Side-chain preferences of a minibinder against a DUF721 domain

A proline, its ring closed back onto the backbone, stands at the head of a helix rich in serine and threonine in the target, a DUF721 domain-containing protein from Bacteroidota. This helix and a neighbouring strand form the site considered here for a 75-residue minibinder. Nothing has been tested at the bench: the structures and all effects on binding come from computation.

The target sequence is: MIDKFKRAIQDASEVLREQAANLGEGAKEKTYQLIEEWLQVFPKLEIYGLEITSFSLAVALSPALEVELKGSHEKFSKERLDEIVHEVRKSPALSSVFTTIRTTYSLHRRTYASLSDPLIVRIRIRLSPEIKVYIGKPVIE

The starting binder sequence is: GPIDDLSENYIKFIFILPNGLKVIGETAYDKKKKVWQIYIRIYLNGVFLDDVFEEFDTLEDAFDFFDDLLLDYFQ

A model of the two together, with the target as the first chain:
Amino acid sequence: MIDKFKRAIQDASEVLREQAANLGEGAKEKTYQLIEEWLQVFPKLEIYGLEITSFSLAVALSPALEVELKGSHEKFSKERLDEIVHEVRKSPALSSVFTTIRTTYSLHRRTYASLSDPLIVRIRIRLSPEIKVYIGKPVIE
Amino acid sequence: GPIDDLSENYIKFIFILPNGLKVIGETAYDKKKKVWQIYIRIYLNGVFLDDVFEEFDTLEDAFDFFDDLLLDYFQ
């Protein structure tokens, strides 16, 4: 895990615990719980070759987490992705991320388009987790 | 849609391809039925083409179905 991101995850976890304590157990929102669960997922993504390039956490009235990760296409052959998906099959979060990546490459191969660098993964949690995968830098904001 | 976004382990995923194809997938665990649900919507150039809903004993089977469906769809 990249040292600067490790600190950001630790800081985010502390902020979430403070917010949960201030709101009380009965006022705790599912969104805070999902964000805390996913904060534990992002460091594991680095093990498989995804580098965190952006991290944003909003708390209070409109809690949201947004993380962008970058990867190299050479680390994600079909064979390697099959191995990763099998390895992480007991984690719905990890398997969803890598299955989404695997499917994206499979569909991209059928388009005959050039494989533009880099792989971009954006994960946003507002009400529920949303995973977007891009091959090449997105031009749509 | 057929999947409640408050369901256990709900995840939404989106693919946008260079040829204008957009695919939106949703997975969640239905605790009462003890099955994984998957819902897939397919768009071309912003126009809705099709959707599919299926249930499986494991998330891995749901994702295998998803991959197979999309491969057949492209033909």

Each step makes one mutation in the incumbent, the best binder so far, and is judged against it. The starting design cannot be placed on the target with confidence.

The first step, D to T at position 67 in the binder's helix, is predicted to leave binding about the same. Neither version has a reliable placement, so there are no contacts to compare, and the starting design remains the incumbent.

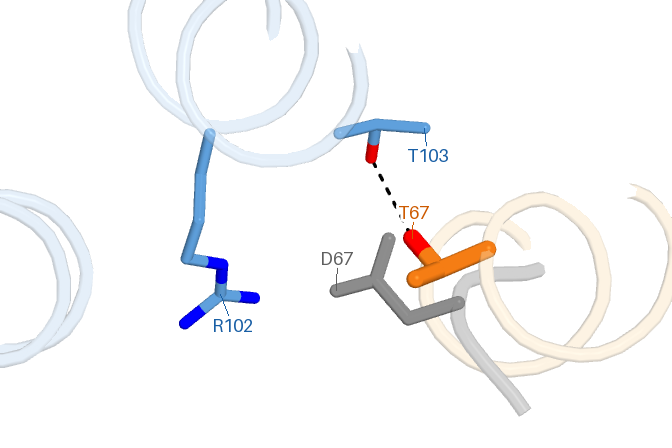
D to T at binder position 67 beside target R102 and T103, with the old side chain in gray, the new one in orange and target residues in blue. Only one of the repeated predictions is pictured each time, with dashes for its possible hydrogen bonds; the description keeps to bonds found in a majority of the models.

F to I at position 15, on the binder's first strand, is predicted to boost binding greatly. The complex now has a well-defined arrangement, in which I15 rests against target T100, T103, T104 and L107. Threonine methyl groups and a leucine offer a nonpolar surface, which plausibly accommodates a branched aliphatic chain better than a broad ring. I15 is carried forward.

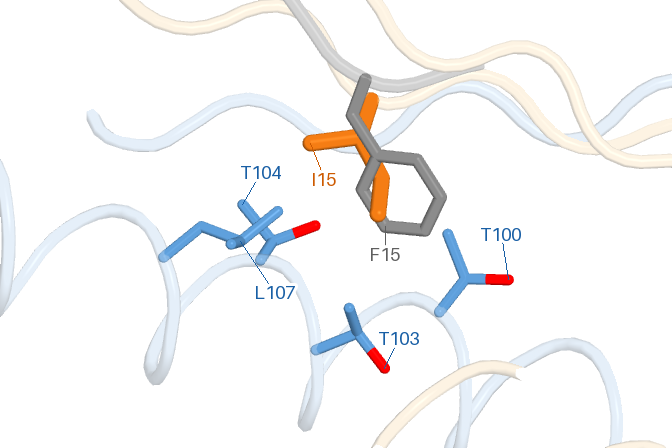
F to I at binder position 15, with target T100, T103, T104 and L107.

In the binder's helix, F to Y at position 63 is computed to be unfavorable. Both rings lie against target S95, S96 and T99, and tyrosine adds a hydrogen bond to S96. Farther along, however, binder L70 loses target T103 and binder L71 loses target S106, suggesting that making room for the hydroxyl displaces the helix.

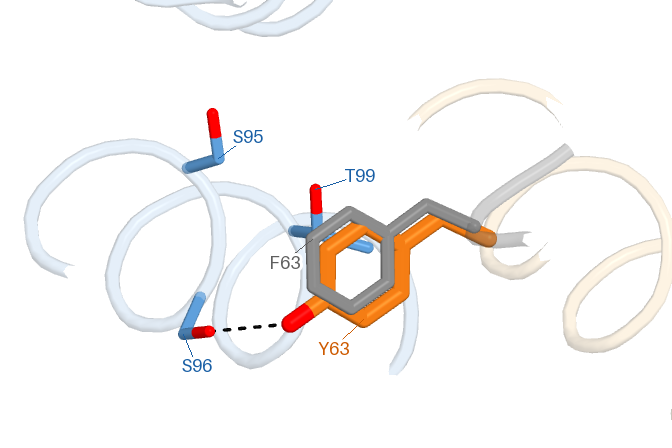
F to Y at binder position 63, with target S95, S96 and T99.

The next mutation, I to V at position 15, is predicted to diminish binding. Valine keeps target T104 but no longer reaches T100, T103 or L107, and binder L70 also parts from T103. The extra carbon of isoleucine seems necessary to span this patch, and I15 stays.

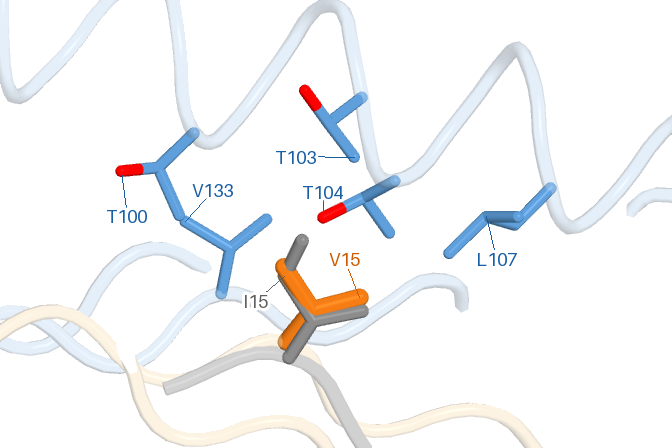
I to V at binder position 15, among target T100, T103, T104, L107 and V133.

K to R at position 12, on the first strand, is computed to be roughly neutral. Either residue forms backbone hydrogen bonds with target P129 and I131 and lies against E130 in a salt bridge, as expected when the positive charge is conserved. New contacts from binder P18 to target H108 and binder F74 to target R110 bring no clear advantage, so K12 is retained.

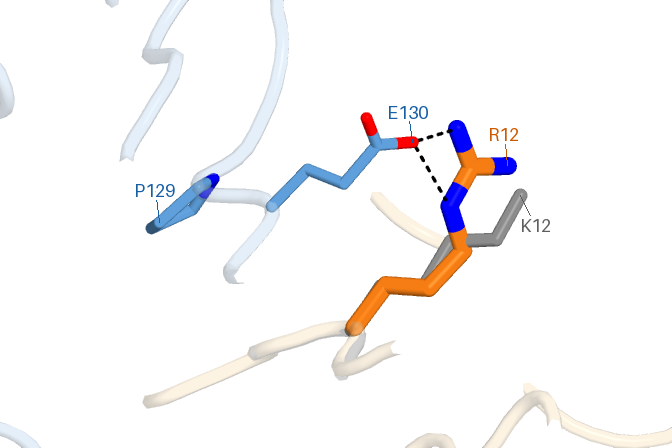
K to R at binder position 12, beside target P129 and E130.

With I to Y at position 15, binding is predicted to diminish sharply. The packing against target T100, T103, T104 and L107 gives way to a complex with no dependable arrangement. Phenylalanine behaves likewise, which supports the inference that these rings are too bulky here.

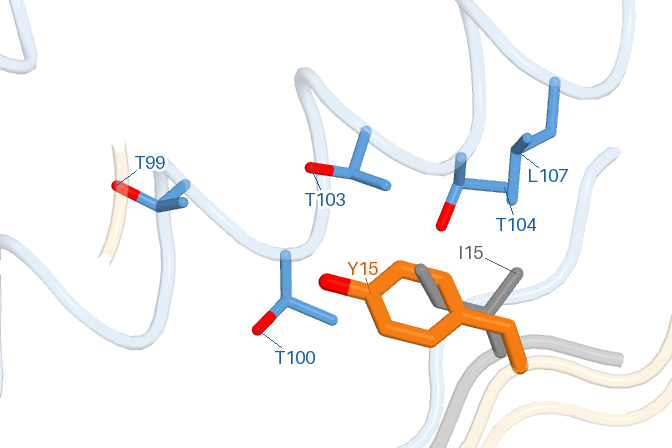
I to Y at binder position 15, with target T99, T100, T103, T104 and L107.

D to T at position 67, now made in the incumbent carrying I15, is predicted to boost binding. Both side chains hydrogen-bond to target T103, but threonine may do so without the cost of partly burying a charge. Binder I16 gains a backbone hydrogen bond with target V133, as does binder L71 with target R110, while binder N19 and L70 lose their packing against target T111 and T103, respectively. T67 is adopted. The contrast with the first step suggests that a mutation's value can stay hidden until the binder has a settled position.

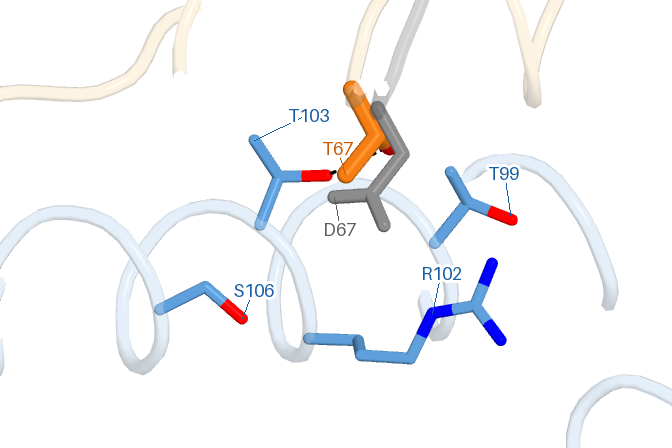
D to T at binder position 67, with target T99, R102, T103 and S106.

Little change in binding is predicted for P to D at position 18, in a binder loop. Proline only grazes target H108 and I135, and aspartate grazes I135 alone, consistent with a peripheral position. The backbone bond between binder I16 and target V133 is lost without evident cost, and the incumbent stands.

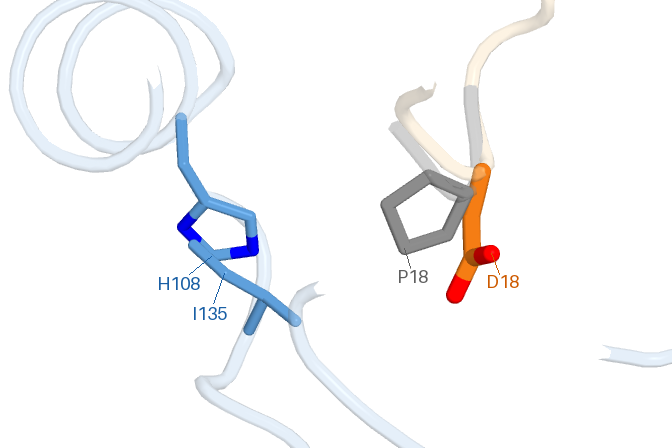
P to D at binder position 18, near target H108 and I135.

F to H at position 63 is computed to be favorable. Histidine preserves the packing against target S95, S96 and T99 and adds a hydrogen bond to T99. Its smaller, polar ring probably suits these hydroxyl groups, engaging them without the losses along the helix that accompany tyrosine. The H63 variant becomes the incumbent.

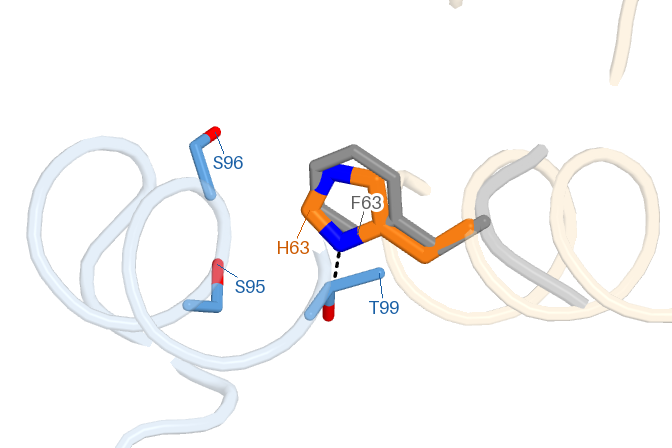
F to H at binder position 63, with target S95, S96 and T99.

On the first strand, F to M at position 13 leaves predicted binding essentially unchanged. The flexible methionine touches target S96 as well as the original partner, T100, and binder E60 meets target R89. These gains may be offset along the strand, where binder K12 loses its salt bridge to target E130 and binder I16 loses its contacts with target V133 and Y134. F13 remains.

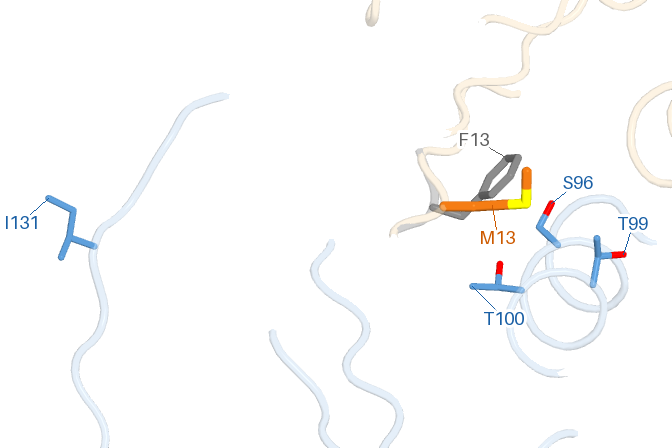
F to M at binder position 13, with target S96, T99, T100 and I131.

L to Q at position 71, late in the binder's helix, is predicted to diminish binding. Glutamine still lies against target R110, but the packing with S106 disappears, as do the backbone hydrogen bonds from binder positions 71 and 74 to R110. New contacts elsewhere, including binder L21 with target L107, do not compensate. Leucine's nonpolar bulk may be what seats this end of the helix.

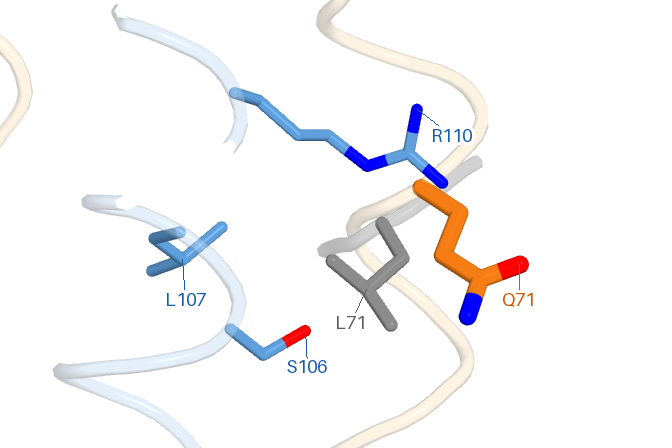
L to Q at binder position 71, beside target S106, L107 and R110.

H to Q at position 63 is computed to make little difference. Glutamine gives up target S96, keeps its packing with S95 and T99, and hydrogen-bonds to S95 in place of T99. A polar side chain of similar reach appears to serve about as well, although H63 stays in the incumbent.

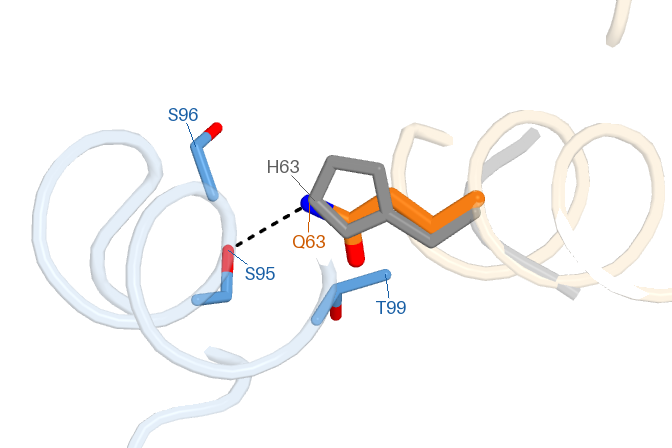
H to Q at binder position 63, with target S95, S96 and T99.

At the same site, H to T at position 63 is computed to be strongly unfavorable. Threonine touches only target T99 and makes no hydrogen bond to it, a loss that added packing by binder N9 and I15 does not repair. Polarity alone seems insufficient when the side chain is too short to reach target S95 and S96.

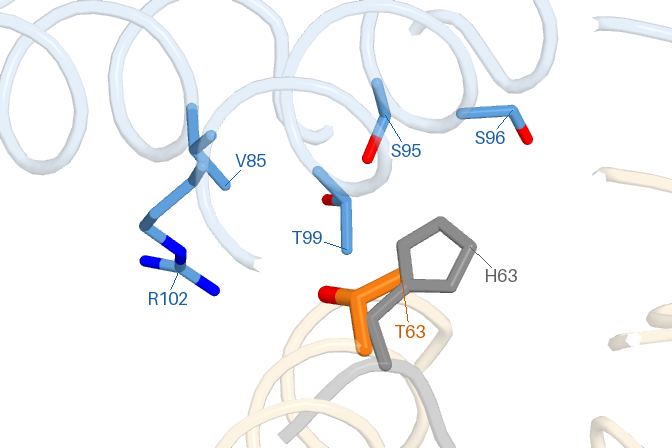
H to T at binder position 63, with target V85, S95, S96, T99 and R102.

L to P at position 59, early in the binder's helix, is predicted to diminish binding severely. Leucine rests on target P92, whereas proline holds no lasting contact with the target, and binder H63 loses its hydrogen bond to target T99. Binder I11 gains target I131, but the missing nonpolar contact, perhaps compounded by proline's constraint on the backbone, appears to matter more.

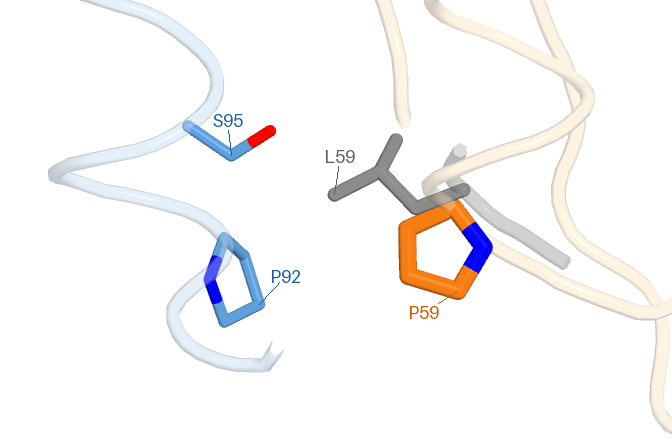
L to P at binder position 59, near target P92 and S95.

For L to N at position 6, the computed effect is negligible. Neither residue maintains contact with the target from this binder loop, which probably explains the indifference. L6 is kept.

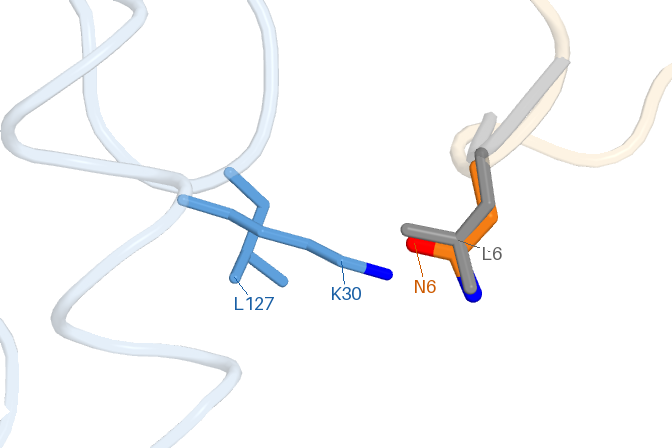
L to N at binder position 6, with target K30 and L127.

H to Y at position 63 is predicted to diminish binding greatly. Tyrosine still covers target S95, S96 and T99, but the hydrogen bond to T99 is gone, along with the backbone bond between binder I16 and target V133. As in its earlier comparison with phenylalanine, tyrosine comes with a loss elsewhere, suggesting that it is too long for the space.

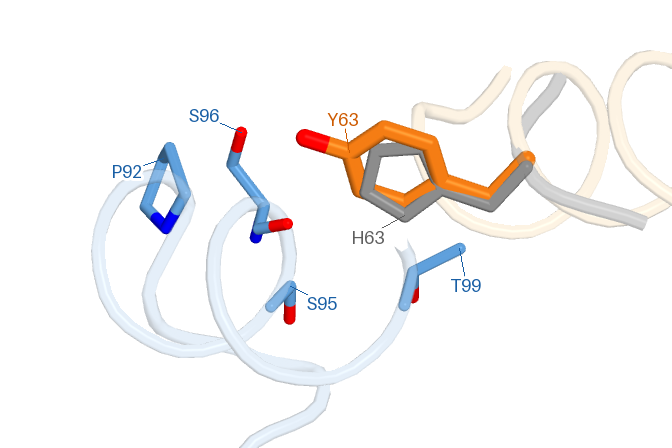
H to Y at binder position 63, with target P92, S95, S96 and T99.

L to D at position 59 is computed to be highly unfavorable. In place of leucine's packing against target P92, aspartate merely brushes P92 and S95, and binder H63 again loses its bond to target T99. Since such different replacements as proline and aspartate share these losses, the absence of leucine's nonpolar reach is the likeliest common cause.

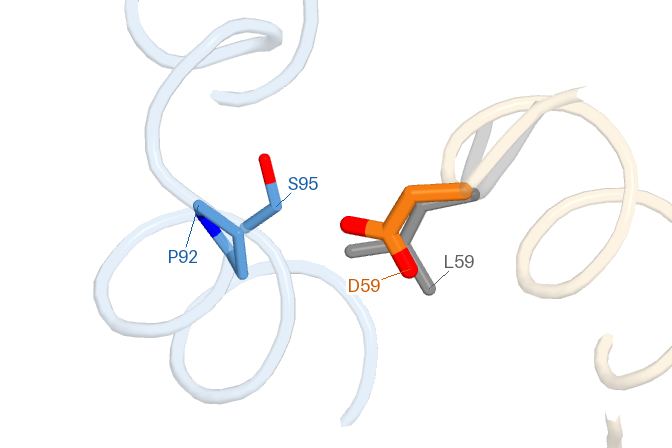
L to D at binder position 59, near target P92 and S95.

The best design overall combines F to I at position 15, D to T at position 67 and F to H at position 63. It has a confidently modelled interface and is predicted to bind far better than the start.

Its sequence is: GPIDDLSENYIKFIIILPNGLKVIGETAYDKKKKVWQIYIRIYLNGVFLDDVFEEFDTLEDAHDFFTDLLLDYFQ

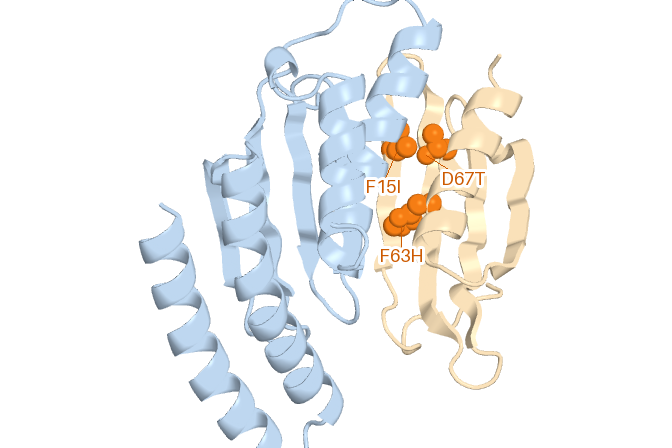
The whole final complex, with the target in pale blue, the binder in pale orange and the side chains that differ from the start as orange spheres.

The predictions favor a binder that engages the target's strand and helix together. Binder K12, I14 and I16 pair through their backbones with target P129, I131 and V133, and either lysine or arginine at position 12 complements target E130. From the same binder strand, position 15 meets the target helix around T103, T104 and L107 and is best served by isoleucine, with valine apparently too short and phenylalanine and tyrosine too large. Position 13 accepts phenylalanine or methionine, and loop positions 6 and 18 tolerate the polar replacements tried.

Along the binder's helix, the predictions favor leucines near the ends and neutral hydrogen-bonding residues at positions 63 and 67. Leucine at 59 covers target P92, histidine or glutamine at 63 reaches S95 and T99, threonine at 67 meets T103, and leucine at 71 lies against S106 and R110. Binder D64 also forms a salt bridge with target R102, though no mutation tests its worth. The substitutions to avoid for predicted binding are proline or aspartate at 59, the short threonine or the long tyrosine at 63, and glutamine at 71.